Nanobody Design Against an Asgard RNase H Type-1 Domain

The target is an RNase H type-1 domain-containing protein from the Asgard group; enzymes of this family cut the RNA strand of RNA–DNA hybrids. The binder is a nanobody, a single antibody domain that reaches its target mainly through three loops, CDR1 to CDR3.

Target sequence: MVIKAYTSGDCTAGYGVWQYNVEHEDPITGESIEISDRGTSSGTTSRQMKLMAILRALDKIQSLEFEDTQVKLWSDCHWCVKCLTKEYDCVSDNKFKEDKVTRGYVQYLQEIWWKAEGLHVEYRILE

Starting nanobody, the first template: QVQLQESGGGLVQAGGSLRLSCAASGNNSRRYSRGWYRQAPGKEREFVAAIMRRGSTLYADSVKGRFTISRDNAKNTVYLQMNSLKPEDTAVYYCASGFRGYWGQGTQVTVSS

Modelled complex:
Amino acid sequence: MVIKAYTSGDCTAGYGVWQYNVEHEDPITGESIEISDRGTSSGTTSRQMKLMAILRALDKIQSLEFEDTQVKLWSDCHWCVKCLTKEYDCVSDNKFKEDKVTRGYVQYLQEIWWKAEGLHVEYRILE
Amino acid sequence: QVQLQESGGGLVQAGGSLRLSCAASGNNSRRYSRGWYRQAPGKEREFVAAIMRRGSTLYADSVKGRFTISRDNAKNTVYLQMNSLKPEDTAVYYCASGFRGYWGQGTQVTVSS
């Protein structure tokens, strides 16, 4: 099964929004199915909302329980994609990164990797 | 199908300890990494801790140093040891799997001052 996910997030004046669209074919009818969701959060950053969108999309994909699932996931966050693919080394132990903001992003990245366990996820930059 | 069953919740005084358990059953359930989320009244569900299939652990900043996640593969059970509990830890705690997104029913933890 190949599933496509499109994710985005933004934060304006402390008001954060995340959203995703997940596409797959109905395994019985071959019909294209789209599943969308969005959420809001306060006291966040745009990067956190972009990471949350990825996390929520993966949660939804896992709930579909398809076998042998390949996921193509687009994000509007260049930095998020580079971290998730490990092209950037964005995860560190506590010895060298004491910045609360960076630690918050690391937790999201690790949670995404946990939720991607057992999937084959190709992360792509939107545009 | 995989089923997740939480236990060990309850009422405890601030500064006290509880250990939550998450037993998994069902076909191939031993292959699923598990973690904990919690949800306080009026708040969004938040990540607490997870243990990966290879044994590495993840913790939310709010619980680091106080909570410990561990696994007993023989019992197919994941534990959350919660020490130095605070009133703000009061929530329903849910066990979840990383793969396939299975969830337990939740167990209440209440920390009184």

Both chains are numbered sequentially from their first residue. The site centers on a target helix carrying Glu111, Trp113, Trp114 and Lys115, with Glu117 and Gly118 just beyond it. Gln62, Glu65 and Glu67 lie to one side, and Arg103 and Gln107 lie further back along the helix. It therefore offers broad aromatic surface, several acids and a few bases. Every structure and every verdict on binding below is computed; none is an experimental result. Each variant is compared with the current template, the best design so far.

1. Problem: G35R + G98R places an arginine at the end of CDR1 and another in CDR3. How does the variant compare with the template? Solution: It is much less likely to bind, by the model, so the template stays. In the template, Gly35 only grazes the target's Trp114, while Gly98 makes a backbone hydrogen bond to the target's Gln62. With both arginines, the model finds no dependable placement. Two long, charged side chains where there were none may simply not fit, though the pair cannot be separated.

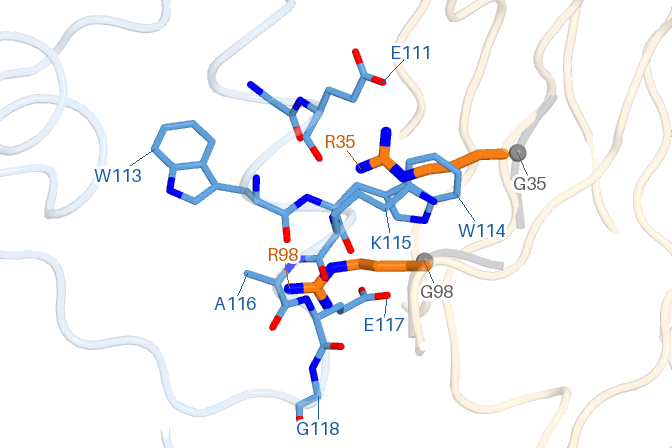
G98R and G35R, laid onto the earlier design's pose, with the old side chains in gray, the new ones in orange and target residues, including Trp114, Lys115 and Glu117, in blue. Here and below, any dashes link polar atoms that lie close in one sampled model; the text counts only contacts that most of the models share.

2. Problem: G101N gives a bare CDR3 position a small polar side chain. Does it help? Solution: Yes, the mutation is expected to help, and the variant becomes the template. Gly101 had only a light touch on the target's Gln62. Asn101 packs against Gln62 and hydrogen-bonds to Asp59 and Lys115 of the target. Asparagine's polar group probably suits these polar neighbors.

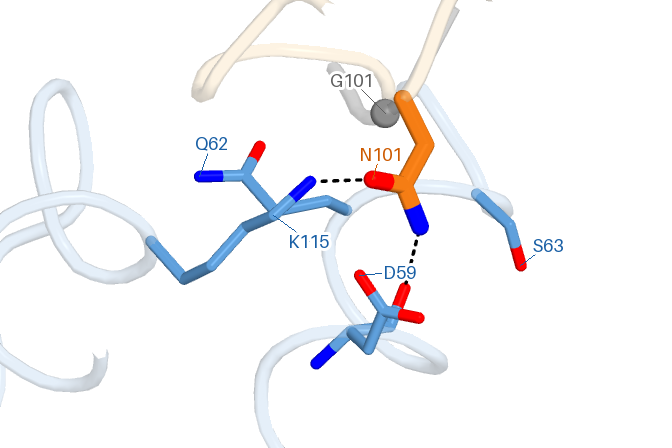
G101N beside the target's Asp59, Gln62, Ser63 and Lys115.

3. Problem: S97I swaps a small polar residue at the start of CDR3 for a larger, greasy one. What follows? Solution: The variant is expected to be a far weaker binder, and the template is kept. Ser97 makes a backbone hydrogen bond to the target's Lys115; with Ile97, no trustworthy pose emerges. The extra bulk may be what this spot cannot take.

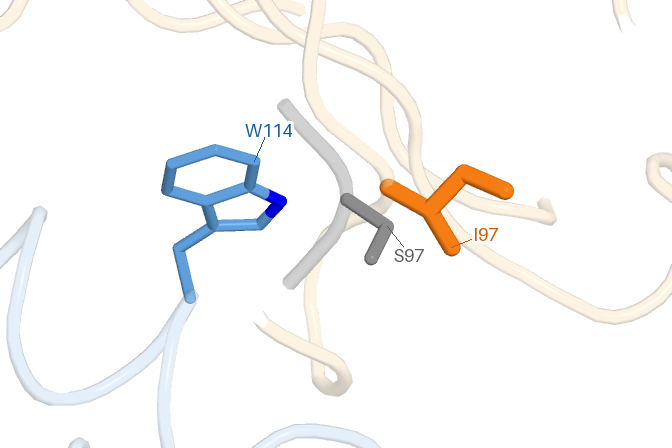
S97I near the target's Trp114.

4. Problem: L58Q + A96N adds polar side chains in CDR2 and CDR3. Is the result stronger or weaker? Solution: Neither; the model expects binding about equal to the template's, which stays. Gln58 still packs on the target's Gln110, as Leu58 did, and adds a hydrogen bond to its backbone. Asn96 gains a hydrogen bond to Lys115. Against that, Ser97 loses its backbone hydrogen bond to Lys115 and Tyr37 its packing on Trp114. Gains and losses may roughly cancel.

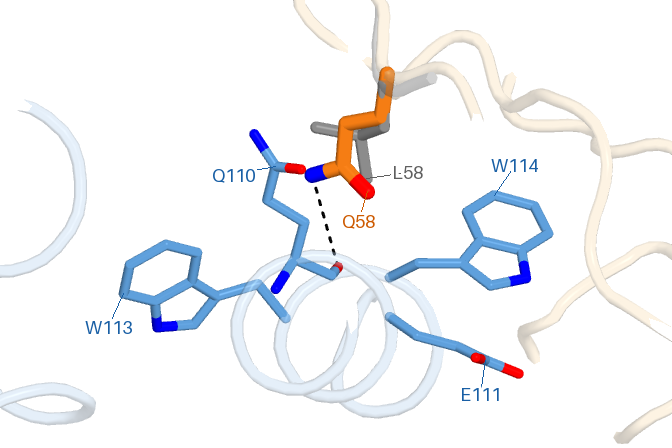
L58Q with the target's Gln110, Glu111, Trp113 and Trp114.

5. Problem: G98F puts a large aromatic ring in CDR3, close to the target's Trp114. Does the ring improve matters? Solution: No, the mutation is expected to hurt badly, and the template stands. Gly98 lightly touches Gln62, Trp114 and Lys115 of the target, and Phe98 leaves the model without a convincing pose. An aromatic neighbor might sound welcome, but the ring is probably too big for the space glycine leaves.

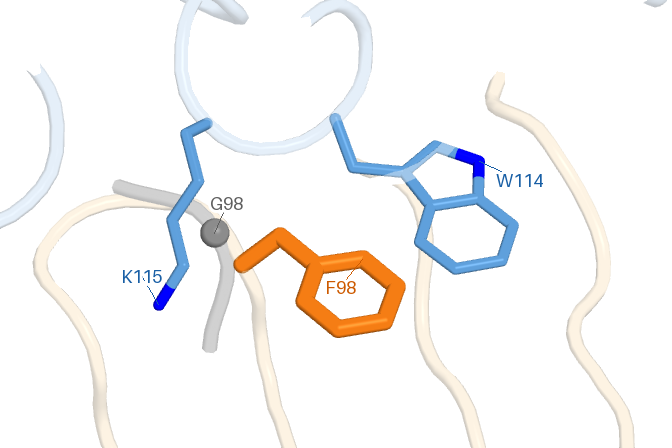
G98F near the target's Trp114 and Lys115.

6. Problem: A50E + M52K introduces an acid and a base into CDR2. What does the model make of them? Solution: Binding is predicted to be much weaker, so the template remains. Ala50 and Met52 both pack on the target's Trp114, and Met52 also on Glu117. The variant has no reliable pose. Lysine could in principle attract Glu117, yet charged groups are likely a poor trade for nonpolar ones against tryptophan.

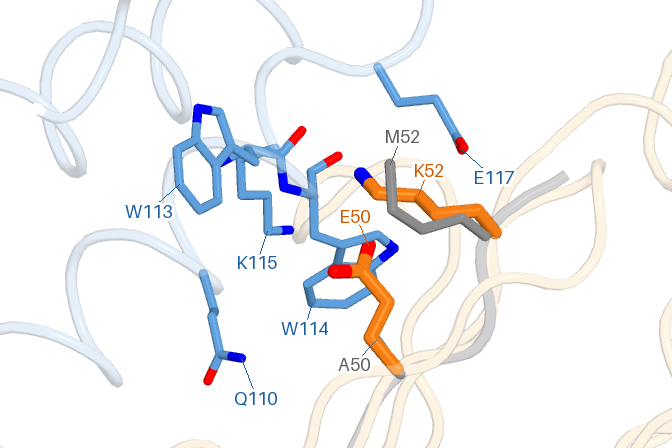
M52K and A50E, laid onto the earlier design's pose, with target residues including Trp113, Trp114 and Glu117.

7. Problem: S97D puts an acid where the template's backbone bonds to the target's basic Lys115. Is that an advantage? Solution: Not by the model, which rates the variant far less likely to bind; the template holds. The placement becomes uncertain, so the fate of the Lys115 bond cannot be read. Opposite charges alone would suggest a benefit, and the contacts do not explain its absence.

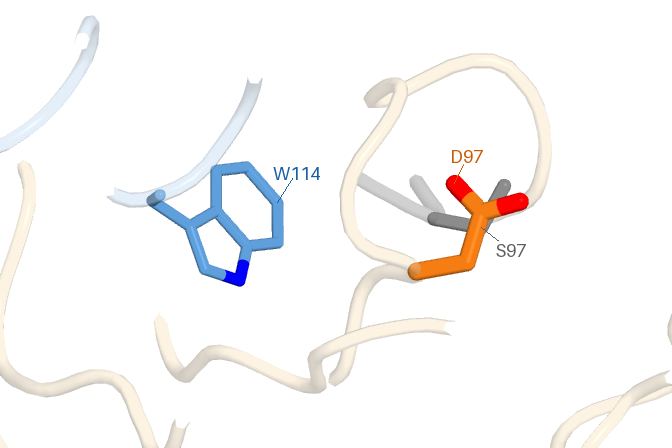
S97D near the target's Trp114.

8. Problem: R34P + G98N changes CDR1 and CDR3 together. Which way does binding move? Solution: The variant is expected to be a stronger binder and becomes the template. Residue 34 merely brushes the target's Trp114 before and after. Asn98 does much more than Gly98: it packs on Trp114, hydrogen-bonds to that residue's backbone and to Glu117, and makes a backbone hydrogen bond to Gln62. A compact polar side chain plausibly suits this spot, but the proline's share is unknown.

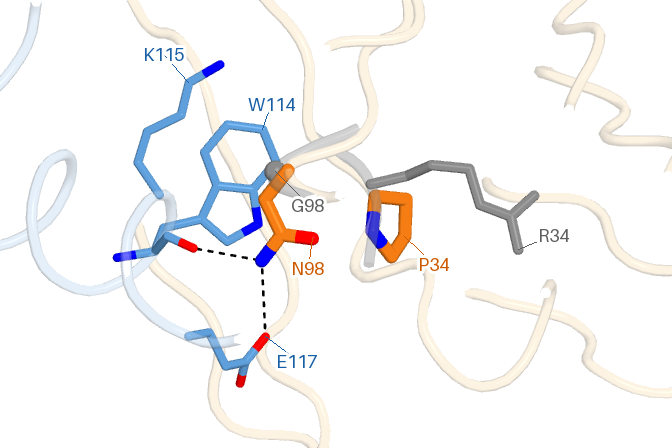
G98N and R34P with the target's Trp114, Lys115 and Glu117.

9. Problem: P34R + R54G restores the arginine in CDR1 and removes one from CDR2. Does the template lose anything? Solution: It does; the variant is predicted to bind less well, and the template is retained. Arg34 touches the target's Trp114 as slightly as Pro34. Arg54 has no lasting contact, and Gly54 just reaches Glu117. Phe47 and Leu58 even gain packing on Trp114, so the contacts leave the decline unexplained.

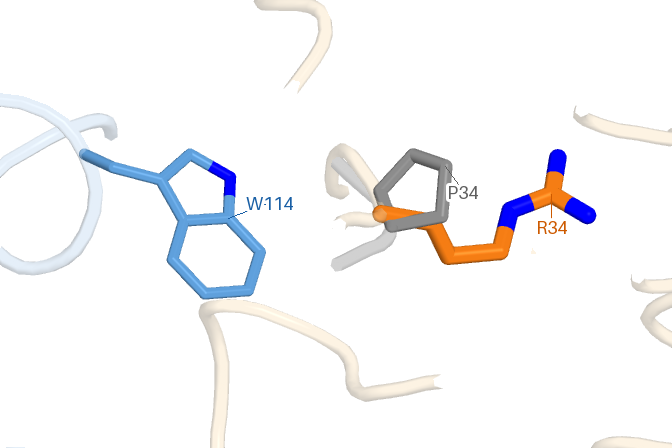
P34R near the target's Trp114.

10. Problem: R53Y + N98K alters CDR2 and CDR3 at residues that both contact the target's Glu117. Can the replacements take over? Solution: Apparently not, since the variant is expected to be a far weaker binder; the template stays. Arg53 packs on Glu117 and forms a salt bridge with it, and Asn98 hydrogen-bonds to it. The new pair yields no settled pose. Tyrosine lacks the positive charge that pairs with Glu117, which may be part of the cost.

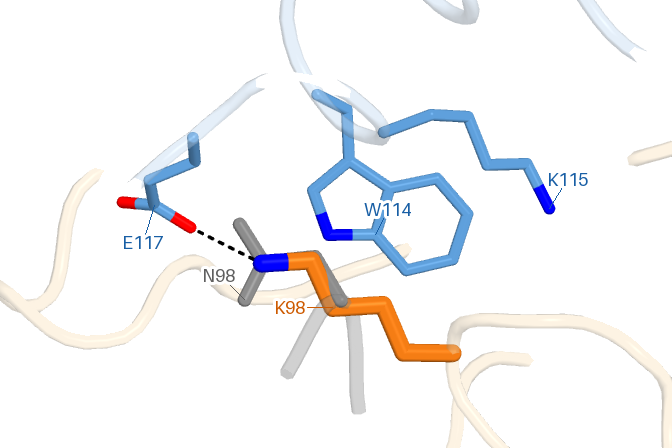
N98K with the target's Trp114, Lys115 and Glu117.

11. Problem: S97G + Y102F trims two CDR3 side chains, the second by just a hydroxyl. How much do such small cuts matter? Solution: A great deal, by the model: binding is predicted to be much weaker, and the template is kept. Gly97 touches Trp114 and Lys115 as faintly as Ser97 did, while Phe102 loses Tyr102's slight contact with the target's Glu65. Further off, Asp61 loses its salt bridge with Arg103, and Tyr37 its packing on Glu111. Those losses may account for much of the drop.

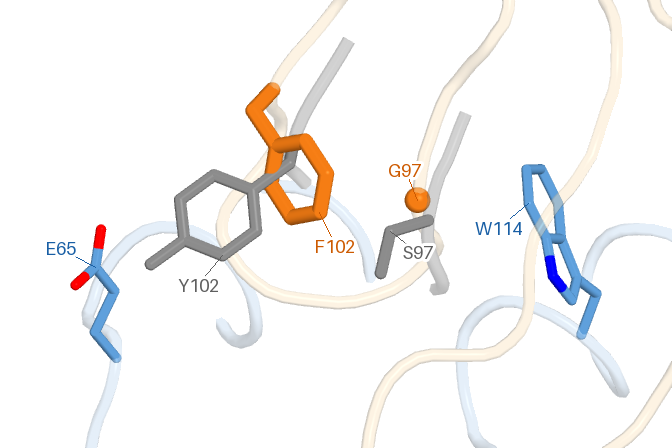
S97G and Y102F with the target's Glu65 and Trp114.

12. Problem: R53H + N101D changes the charge at one CDR2 and one CDR3 position. What is the effect? Solution: The combination is expected to hurt severely, leaving the template in place. His53 keeps the packing and backbone hydrogen bond to the target's Glu117 but not the salt bridge. Asp101 loses all of Asn101's contacts with Asp59 and Lys115. An acid facing the target's Asp59 probably meets repulsion.

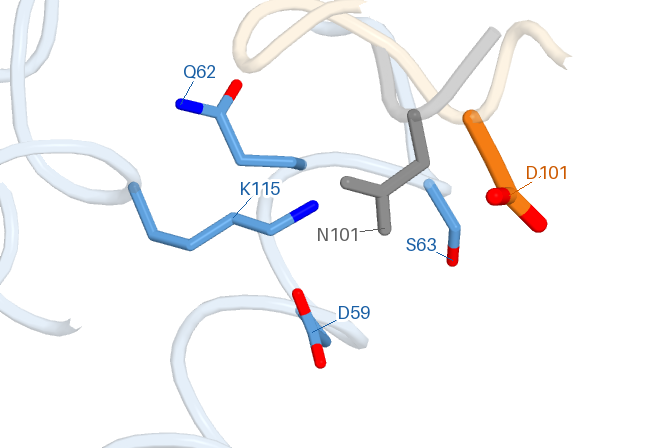
N101D near the target's Asp59, Gln62, Ser63 and Lys115.

13. Problem: S33N + N101D pairs the same aspartate with a CDR1 mutation. Does the new partner change the verdict? Solution: No, the variant is again much less likely to bind, by the model, and the template survives. Asn33 preserves Ser33's hydrogen bonds to the target's Trp114 and Glu117. Asp101 again has no steady contact, and Arg100 loses its salt bridge with Glu67. The likely culprit is Asp101, though it is never tested alone.

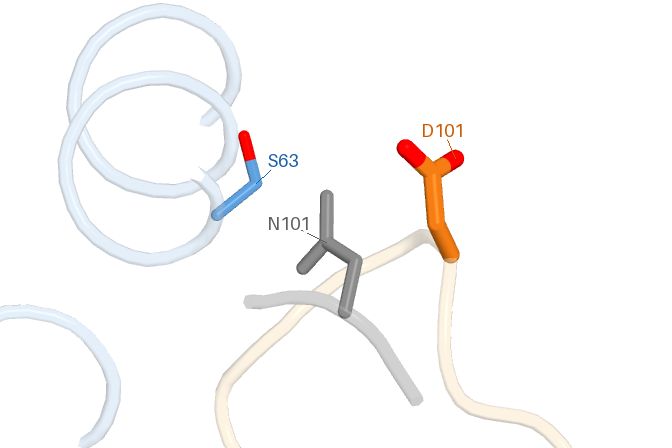
N101D near the target's Ser63, with the old binder laid onto the new pose.

14. Problem: S33G + N101G strips the side chains from two contacting positions, in CDR1 and CDR3. Is the interface poorer for it? Solution: On the contrary, the variant is expected to be a stronger binder and becomes the template. Yet Gly33 gives up hydrogen bonds to the target's Trp114 and Glu117, and Gly101 those to Asp59 and Lys115. Elsewhere, Tyr37 gains a hydrogen bond to Lys115, Ile51 a backbone hydrogen bond to Trp114, and Met52 packing on Trp113. Whether these gains outweigh the losses is not something the contacts can settle.

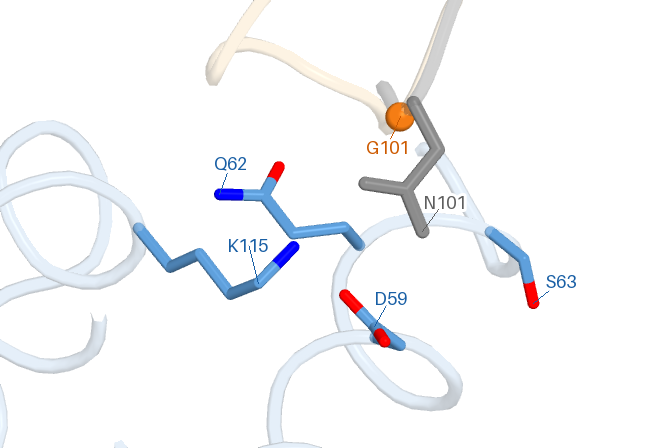
N101G with the target's Asp59, Gln62, Ser63 and Lys115.

15. Problem: G35W + F99N adds a large ring in CDR1 and removes one from CDR3. Does the exchange pay? Solution: The model says no, by a wide margin, and the template stays. Gly35 barely meets the target's Trp114, and Phe99 has no lasting contact. The variant's pose cannot be trusted. Tryptophan's bulk at position 35 is a plausible cause, but Asn99 may contribute.

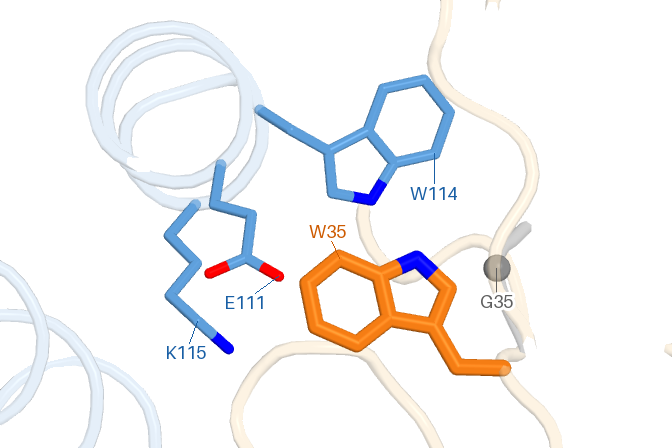
G35W near the target's Glu111, Trp114 and Lys115.

16. Problem: G33P + M52Q stiffens CDR1 and makes a CDR2 side chain polar. How does the variant fare? Solution: It is predicted to bind far more weakly, so the template is unchanged. Pro33 touches the target's Trp114 as lightly as Gly33. Met52 packs on Trp113, Trp114 and Glu117, whereas Gln52 only skims the last two. Polar glutamine is probably a poorer match for the tryptophans, and new packing by Tyr32 on Gly118 does not make up for it.

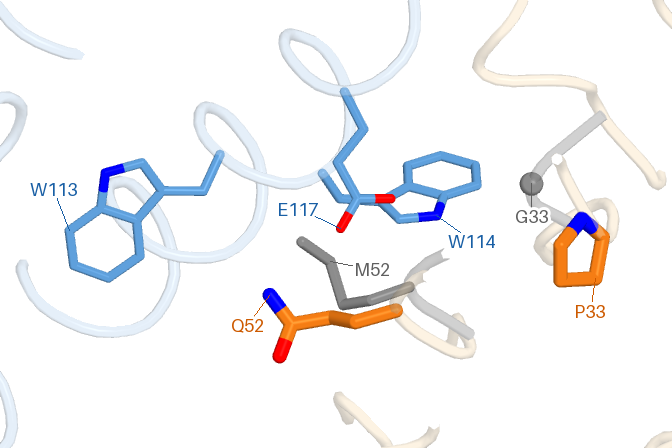
M52Q and G33P with the target's Trp113, Trp114 and Glu117.

17. Problem: A50I + M52H enlarges one CDR2 residue and gives the other an aromatic, polar ring. Is this a better face for the tryptophans? Solution: The variant is expected to be a much weaker binder, and the template stands. Ala50 packs on the target's Trp114, and Met52 on Trp113, Trp114 and Glu117. With the replacements, no pose is credible. Isoleucine may be too large beside Trp114, and histidine a poor stand-in for methionine.

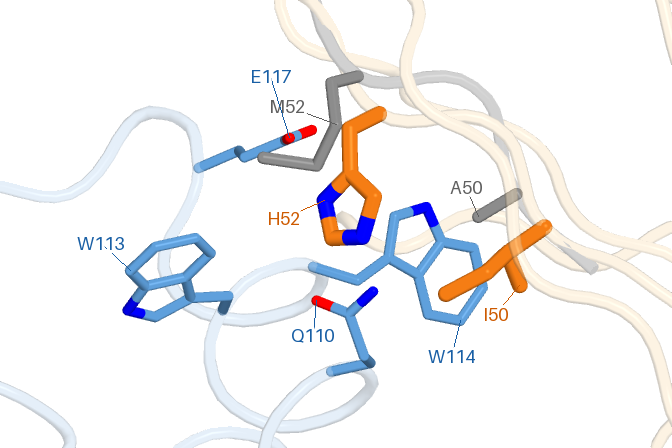
M52H and A50I with the target's Gln110, Trp113, Trp114 and Glu117.

The last template is the overall best, and is predicted to bind far better than the starting design. It differs from it by S33G, R34P and G98N; position 101 is glycine again.

Final sequence: QVQLQESGGGLVQAGGSLRLSCAASGNNSRRYGPGWYRQAPGKEREFVAAIMRRGSTLYADSVKGRFTISRDNAKNTVYLQMNSLKPEDTAVYYCASNFRGYWGQGTQVTVSS

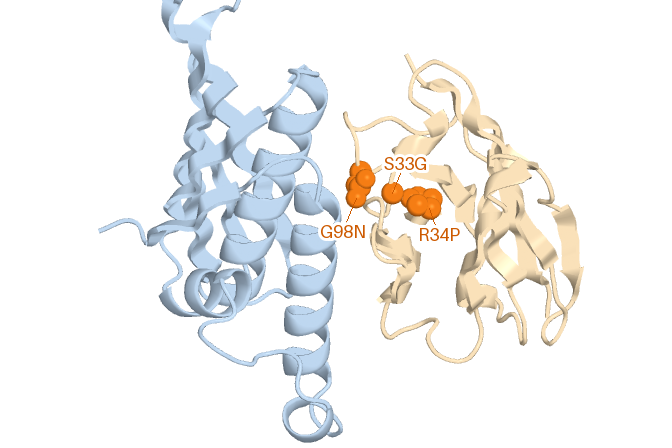
The whole final complex, with the target in pale blue, the binder in pale orange and the side chains that differ from the start as orange spheres.

What does this target want from a binder? The predictions favor a compact, nonpolar CDR2 surface against its tryptophans: Ala50 and Met52 pack there, and every replacement tried fares far worse, though always alongside another mutation. They favor Arg53 beside the target's Glu117, and Asp61 paired with Arg103. In CDR3, position 98 seems to want a small polar side chain such as asparagine; Arg, Phe and Lys all do badly there, Phe even alone. Ser97 is best left as it is, since Ile and Asp each fail alone. Arg100 and Tyr102 serve the target's Glu67 and Glu65. Position 101 accepts Asn or Gly depending on the rest of the design, but aspartate fails in both pairings. In CDR1, glycine at 33 and proline at 34 belong to the best design, without proof of their separate worth. Bulk at position 35 is best avoided, as are charged groups facing the tryptophans. Finally, more contacts do not guarantee a better prediction.